The starting design is a nanobody modelled against an RNA-binding S4 domain-containing protein from the DPANN group. Every structure here, and every gain, loss or tie, is a computational estimate rather than a measurement.

Target: MKARVQKIISNAGYCSRRKAEELILQGLVKVDGKAIKLGDKAEPEKDDITINGLEIKIEKRIYILFNKPAGYITTLNDPLKRKTIFDVIDIKEHIFPVGRLDRDTSGLLILTNDGDFANKIMHPRYEIEKIYRVRIDHELKESDIKKLENGVIVDDKKTWPARISEIKPDIFDITIHEGRNRIVRKMMSALGYNVLSLERIAIEDIKINGLAPGHYRNLTSSEINKLLTKNNKFTE

Starting binder: EVQLVESGGGLVQAGGSLRLSCVASGITFDSYAMAWYRQPPGNERDWVATIIDGFTSYADSVKGRFTVSRDNAKNTLYLQMNSLEPEDTATYYCWDYEREIWGQGTLVTVSS

In silico complex, binder last:
């Protein structure tokens, strides 16, 4: 929680870290009304930081897990005023969804105000796995399971190998780490299946269990750390 | 086929400014989330800035100096870079999260 004041100022978007250091050296930066020295630390959520008498606004980081109902679009603003996820989420802080789920897709969606975190979840280089429960219009053939596991051509690119589990005649779970638009629906369509429902039931080890549709909770520190640690191990 | 093409790079003195553009071709520019990355010589691509819908966020090293924006009518993503430092020297790339495509890059060199 404590950080060097020049970093706090830079993270708040006021100026560069170097410029913040200059302001500190000039005696223009105060914490709780007292001028500070370069290298001094503060708690951005508790301490009052001013530059030349002007208060620096510090926003707390928010990480929530939402169970998106089908029928809601994933957007901050819709010019056509359709139902959006923000019609259900009652949080006053400015947050954005990490990726999108199609209007007719339900399940887990992370929302945050942390852009670096969001980038680490969304970019495919970090291989964050997502598990979807898929209901299709006819029984999944064993040969098609093998095709999914080897990769399917979608939009002229072969998909990464998927994992298929929990197979029943017209329902199965698929694990992927691709984030391309509508990727599960396009994979199934390429194999001749219509997707009747699609639900994201897990993001890595974070499961949908116990979270009702339209409800949300905070991610735990452990969940956040596990997602960020996955990114570090990917490059090894 | 969709392509992203960056432009606006060049040589600039420390303290100067540049504005980079990333133009999408072959599609209407309606991507939900876009980003700028940079690759310093001999290093990996580092995240610079992200714009999601209307929400912007920045790497610590560029906060207060760089601004990301977009004009959907012109199919263009922008990066305004002010108070440039030699450490900002890199090839800058735009990224479309939903299509998972990169641009070809534009080189920015900041001289001391």
């Amino acid at each position: 929680m404590k950080a060097r004041v020049q970093k706090i100022i830079s993270n708040a978007g006021y100026c560069s870290r170097r410029k913040a250091e200059e302001l500190i050296l000039q005696g223009l930066v105060k914490v709780d009304g007292k001028a500070i020295k370069l290298g001094d630390k503060a708690e951005p959520e508790k301490d009052d930081i001013t530059i030349n008498g002007l208060e620096i606004k510090i926003e707390k980081r928010i990480y929530i897990l939402f169970n998106k109902p089908a029928g809601y679009i994933t957007t901050l603003n819709d010019p056509l005023k359709r139902k959006t996820i923000f019609d259900v989420i009652d949080i006053k802080e400015h947050i954005f969804p990490v990726g999108r789920l199609d209007r007719d897709t339900s399940g887990l969606l992370i929302l945050t105000n942390d852009g670096d975190f969001a980038n680490k979840i969304m970019h495919p280089r970090y291989e964050i796995e997502k598990i979807y429960r898929v209901r299709i219009d006819h029984e999944l053939k064993e040969s098609d399971i093998k095709k999914l596991e080897n990769g399917v051509i979608v939009d002229d690119k072969k998909t990464w190998p998927a994992r298929i589990s929990e197979i029943k005649p017209d329902i199965f779970d698929i694990t992927i780490h691709e984030g391309r638009n509508r990727i599960v629906r396009k994979m199934m369509s390429a194999l001749g299946y219509n997707v009747l429902s699609l639900e994201r039931i897990a993001i890595e080890d974070i499961k949908i269990n116990g979270l009702a549709p339209g409800h949300y909770r905070n991610l735990t520190s452990s969940e956040i750390n596990k997602l960020l640690t996955k990114n570090n191990k990917f490059t090894e | 086929e969709v392509q992203l093409v960056e432009s606006g790079g060049g040589l600039v003195q420390a303290g100067g400014s540049l504005r980079l553009s990333c133009v999408a071709s072959g599609i209407t520019f309606d991507s939900y989330a876009m980003a700028w990355y940079r690759q310093p010589p001999g290093n990996e691509r580092d995240w610079v800035a992200t714009i999601i819908d209307g929400f912007t966020s920045y790497a610590d090293s560029v906060k207060g100096r760089f601004t990301v924006s977009r004009d959907n009518a012109k199919n263009t993503l922008y990066l305004q870079m002010n108070s440039l430092e030699p450490e900002d020297t890199a090839t800058y790339y735009c990224w479309d999260y939903e299509r998972e495509i990169w641009g070809q890059g534009t080189l920015v060199t900041v001289s001391s």

With each chain numbered sequentially, not by an antibody scheme, the binder's CDR1 sits against the target loop from Pro97 to Arg100. CDR2 covers the target's Leu76 and Phe96, while CDR3 reaches its Met122 to Pro124 and Gly179 to Asn181. Framework residues Tyr37 and Trp47 meet the target helix around Asn119. Each trial alters the parent sequence, the best design so far.

The first trial swaps Tyr32 to Ala in CDR1, which, according to the prediction, makes the binder no better or worse at holding the target. Alanine keeps contact with the target's Arg100 but gives up Gly99 and Pro97, including a hydrogen bond to the latter's backbone. Those tyrosine contacts apparently add little.

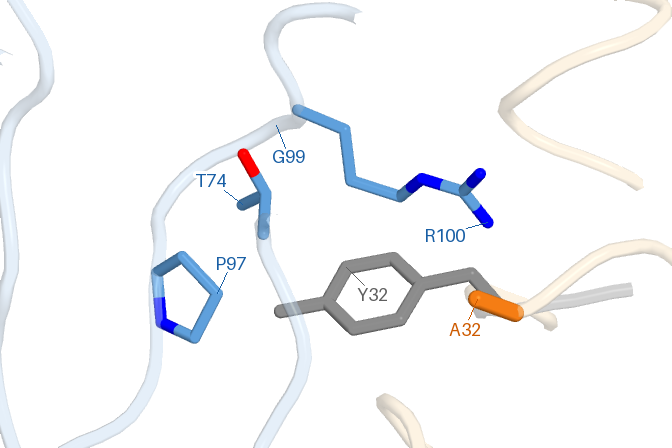
Tyr32 to Ala, old side chain gray and new orange, with target residues Pro97, Gly99 and Arg100 in blue. Dashes in these pictures mark polar contacts in a single prediction; the text goes by what most predictions agree on, which may be fewer bonds.

If Tyr32 to Pro and CDR2's Asp53 to Asn are introduced together, the target is expected to find a far looser partner. Asp53 normally hydrogen-bonds to the target's Thr75 and Leu76 backbone. The variant cannot be placed reliably, so its contacts explain nothing; proline may distort CDR1, or the lost charge may matter.

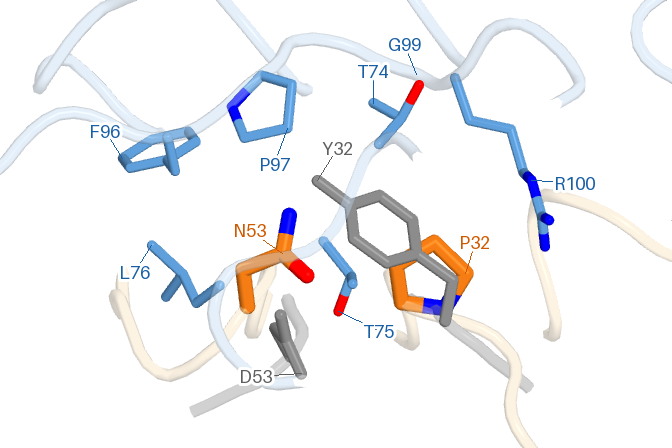
Tyr32 to Pro and Asp53 to Asn, with the target's Thr75, Leu76, Pro97 and Arg100.

For Ser57 to His in CDR2, the modelled interface binds worse. Serine only grazes the target's Gly115, whereas histidine presses against both Gly115 and Phe96. There may be too little room for a ring.

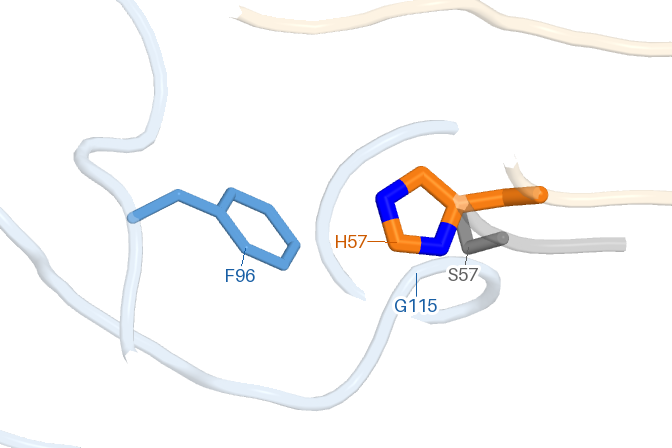
Ser57 to His beside the target's Phe96 and Gly115.

A variant combining Tyr32 to Val with CDR3's Tyr97 to Arg seems, by computation, to bind less strongly than the parent sequence. Valine retains only the target's Arg100. The new arginine still meets the target's Met122, but loses the hydrogen bond to its Asn119 and lies near its Lys130, probably a repulsive pairing. The binder also shifts position.

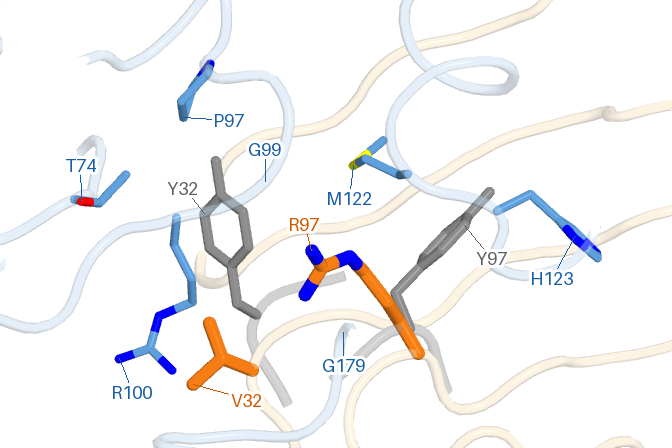
Tyr97 to Arg and Tyr32 to Val, with the target's Arg100, Met122 and His123.

Swapping Trp95 to Thr and Glu98 to Tyr in CDR3 gives a much weaker predicted binder. In the parent sequence, Trp95 rests on the target's His123 and Pro124, and Glu98 forms a salt bridge with its Arg100. No dependable arrangement emerges for the variant; losing the ring, the charge or both could be responsible.

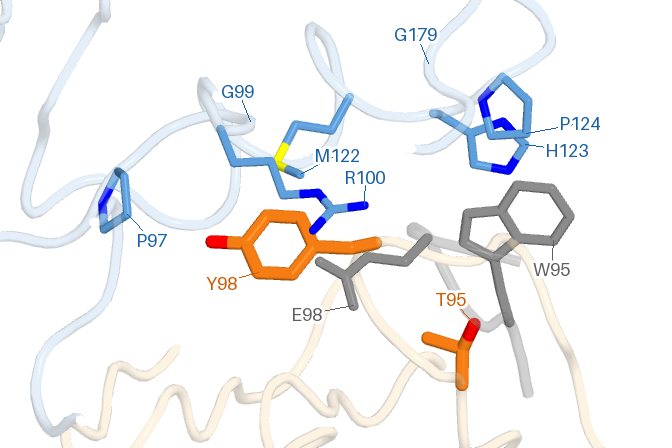
Glu98 to Tyr and Trp95 to Thr, with the target's Arg100, His123 and Pro124.

Tyr32 to Trp with CDR3's Arg99 to Tyr makes the binder better at holding the target, according to the prediction. Tryptophan keeps the target's Gly99 and Arg100 and trades Pro97 for Met122, a plausible hydrophobic partner for a larger ring. Binder position 99 skims the target's Arg180 before and after. Both swaps enter the parent sequence.

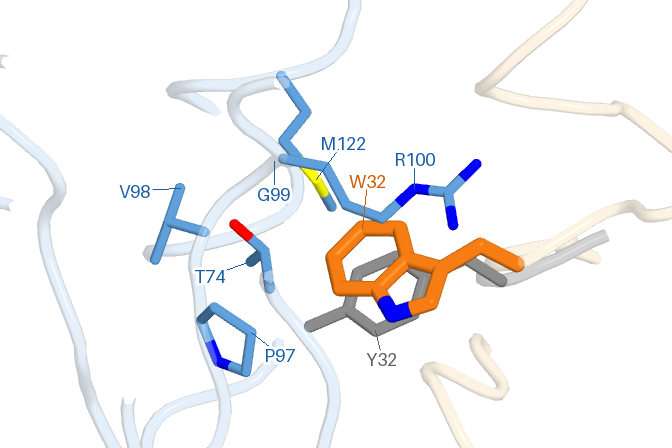
Tyr32 to Trp among the target's Pro97, Gly99, Arg100 and Met122.

If Glu98 to Asp and Ile101 to Leu are built into CDR3, the target is expected to find an essentially unchanged partner. The shorter acid preserves the salt bridge to the target's Arg100 and the backbone bond to its Asn181, though another hydrogen bond to Asn181 goes. Leucine loses a faint contact with the target's Lys157. Neither swap is kept.

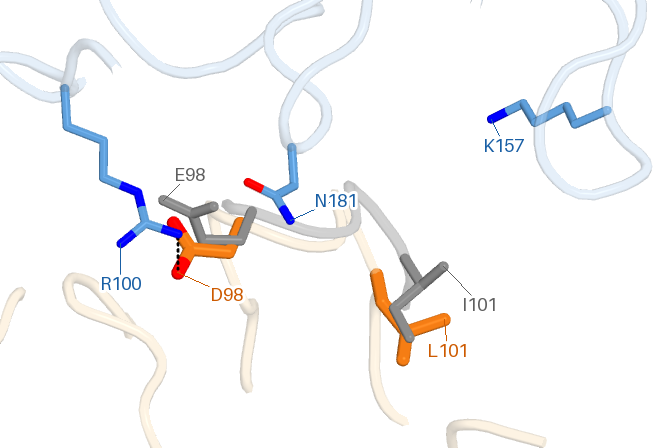
Glu98 to Asp and Ile101 to Leu, with the target's Arg100, Lys157 and Asn181.

For Tyr97 to Phe, the computed interface binds better. Removing the hydroxyl sacrifices the hydrogen bond to the target's Asn119, but the ring now lies against its His123 as well as Met122, and the binder's Tyr37 settles against Asn119. This spot seems to value nonpolar contact over that bond. Phe97 is carried forward.

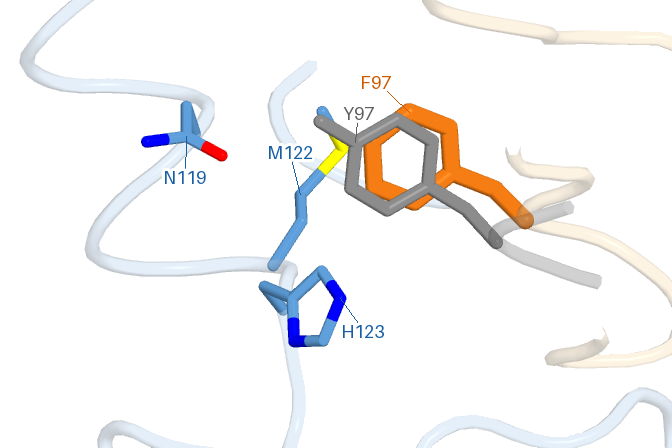
Tyr97 to Phe beside the target's Asn119, Met122 and His123.

Ser57 to His, tried on this new parent sequence, appears in the model to bind far less strongly. Histidine again leans on the target's Phe96 and Gly115, which serine merely brushes. The target's Asn119 switches its hydrogen bonding from the binder's Tyr37 to Trp47 and Thr50, suggesting that the bulk disturbs neighbouring contacts.

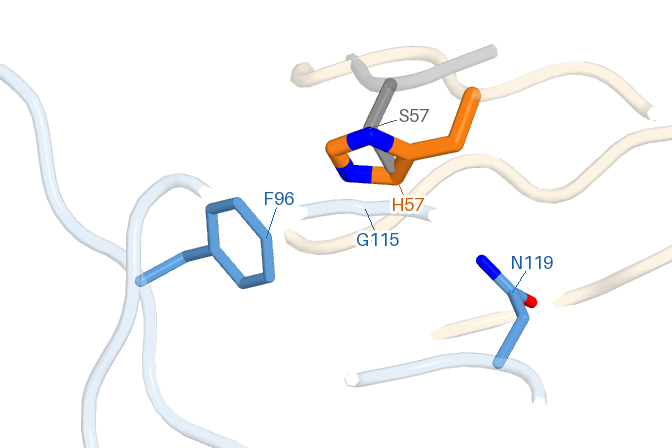
Ser57 to His with the target's Phe96, Gly115 and Asn119.

Phe97 to Pro with Glu98 to Asp, set against the parent sequence, is a far weaker predicted binder. Aspartate maintains the salt bridge, but proline gives up the target's Met122 and His123 and scarcely reaches its Gly179 and Arg180. Since Asp98 was tolerated earlier, proline is the likelier cause.

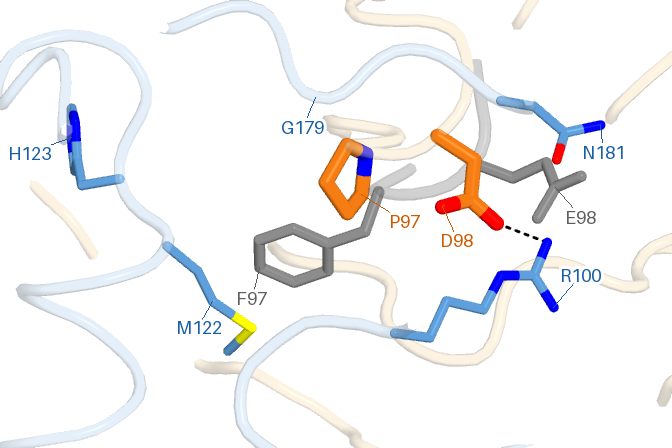
Glu98 to Asp and Phe97 to Pro, with the target's Arg100, Met122, His123 and Asn181.

According to the prediction, reverting Trp32 to Tyr makes the binder worse at holding the target. Tyrosine gains a hydrogen bond to the backbone of the target's Gly99 but misses its Met122. With the binder's Tyr99 still present, this isolates a benefit from tryptophan, perhaps its broader reach.

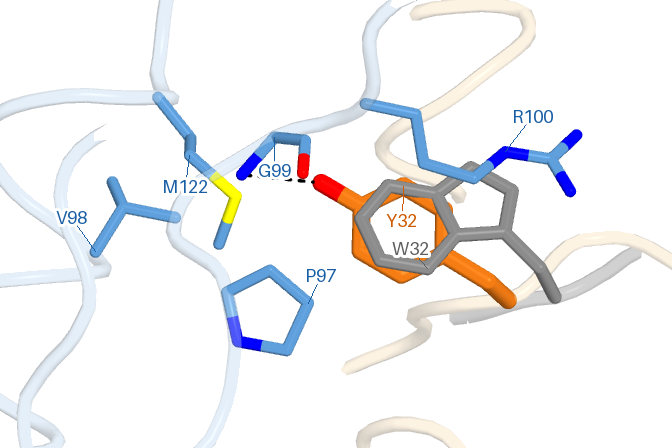
Trp32 to Tyr among the target's Gly99, Arg100 and Met122.

If Tyr99 to Phe is introduced, the target is expected to find much the same partner. Either ring only brushes the target's Arg180, so the hydroxyl probably has little to do. Tyr99 stays.

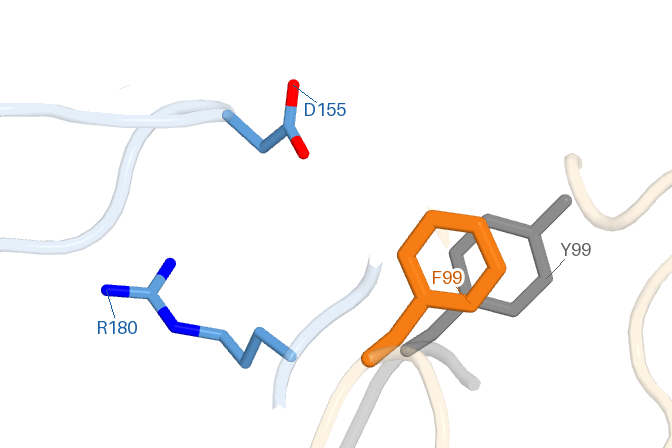
Tyr99 to Phe with the target's Asp155 and Arg180.

For Ser57 to Asp with Trp95 to Asp, the modelled interface binds far worse. Asp57 hardly reaches the target's Asn119, and Asp95 finds no stable partner where tryptophan covered the target's His123 and Pro124. The binder shifts, and its Tyr37 loses packing. Lost aromatic surface and poorly accommodated charges are both plausible causes.

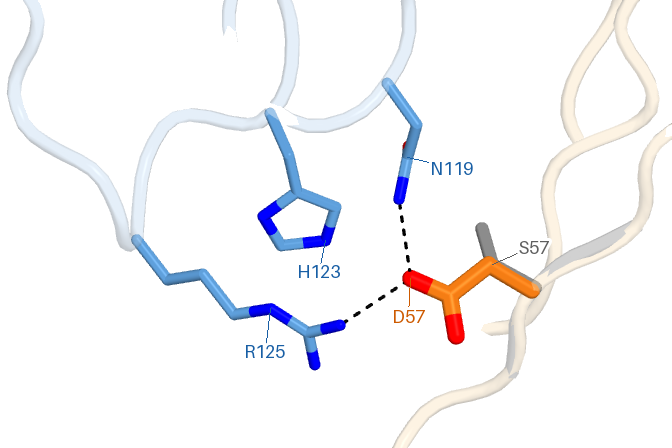
Ser57 to Asp, with the old binder laid onto the new pose, and the target's Asn119, His123 and Arg125.

Tyr99 to Leu with Glu100 to Leu in CDR3 seems, by computation, to bind less strongly than the parent sequence. Leu99 makes no lasting contact. Leu100 still lies against the target's Pro124, Gly179 and Arg180, but cannot reproduce glutamate's hydrogen bonds to the backbone of the last two, which may explain the decline.

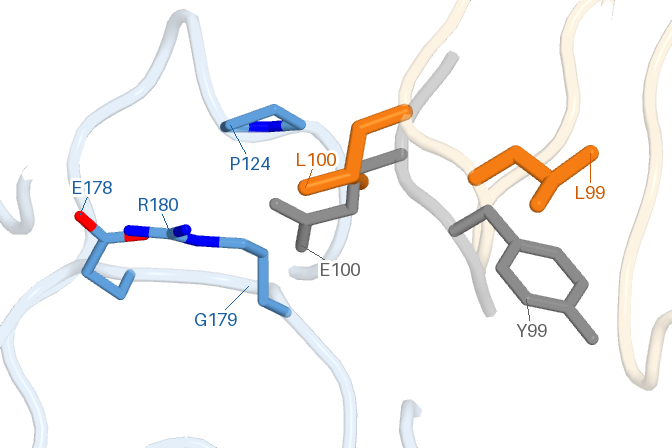
Glu100 to Leu and Tyr99 to Leu, with the target's Pro124, Gly179 and Arg180.

Ile52 to Leu in CDR2 with Glu98 to Asp gives a stronger predicted binder than the parent sequence. Leucine spans the target's Phe96 and Met122, where isoleucine by now reaches only Phe96. Asp98 keeps the salt bridge and restores a backbone bond to the target's Asn181, while the binder's Trp32 gains a hydrogen bond to the backbone of the target's Thr74. Neither swap is isolated, and both are kept.

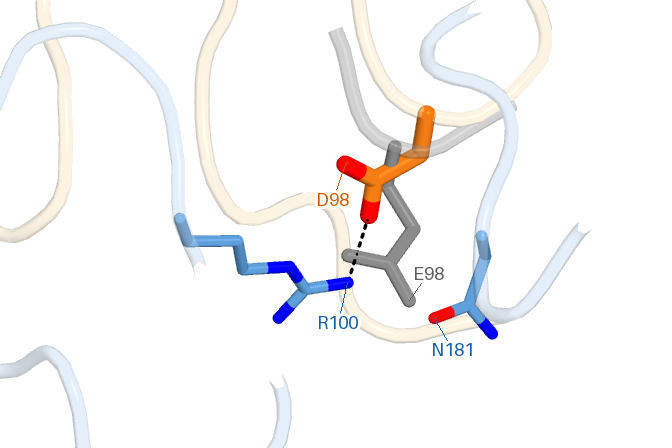
Glu98 to Asp beside the target's Arg100 and Asn181.

According to the prediction, Phe97 to Ile makes the binder far worse at holding the target. Isoleucine loses the target's His123 and only grazes its Met122, and the binder's Trp95 also comes off His123. Hydrophobicity alone appears insufficient without a flat ring, and Phe97 stays.

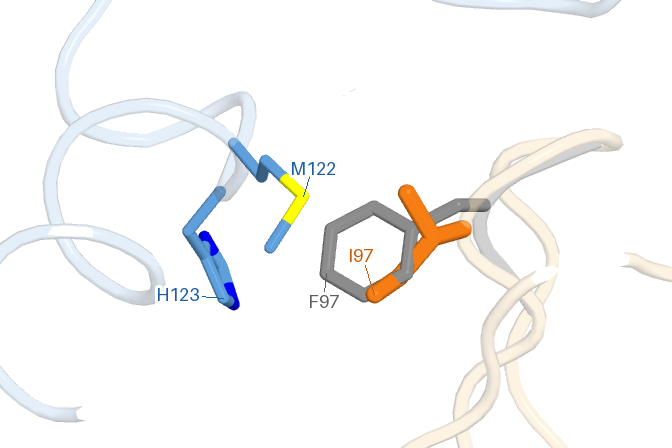
Phe97 to Ile beside the target's Met122 and His123.

The best design overall carries Tyr32 to Trp, Ile52 to Leu, Tyr97 to Phe, Glu98 to Asp and Arg99 to Tyr. It is predicted to bind far better than the start, with a confidently modelled interface.

Final binder: EVQLVESGGGLVQAGGSLRLSCVASGITFDSWAMAWYRQPPGNERDWVATILDGFTSYADSVKGRFTVSRDNAKNTLYLQMNSLEPEDTATYYCWDFDYEIWGQGTLVTVSS

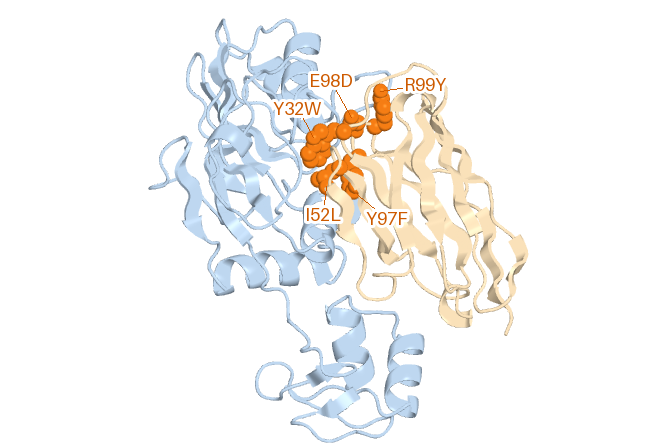
The final complex, target pale blue and binder pale orange, with side chains that differ from the start as orange spheres.

Against this target, the predictions favor aromatic cover for its Met122, His123 and Pro124, supplied by the binder's Phe97 and probably Trp95, plus tryptophan at binder position 32 against the target's Gly99 and Arg100. They favor an acid at binder position 98 facing the target's Arg100, with aspartate doing best alongside Leu52, and appear to favor the binder's Glu100 for bonding to the target backbone. Binder position 99 is peripheral and accepts tyrosine or phenylalanine.

In the binder, the predictions argue against histidine in place of the small Ser57 and against giving up the ring at position 97. On the less direct evidence of paired swaps, they also discourage small polar residues at 95, leucine at 100, and proline at 32 combined with asparagine at 53.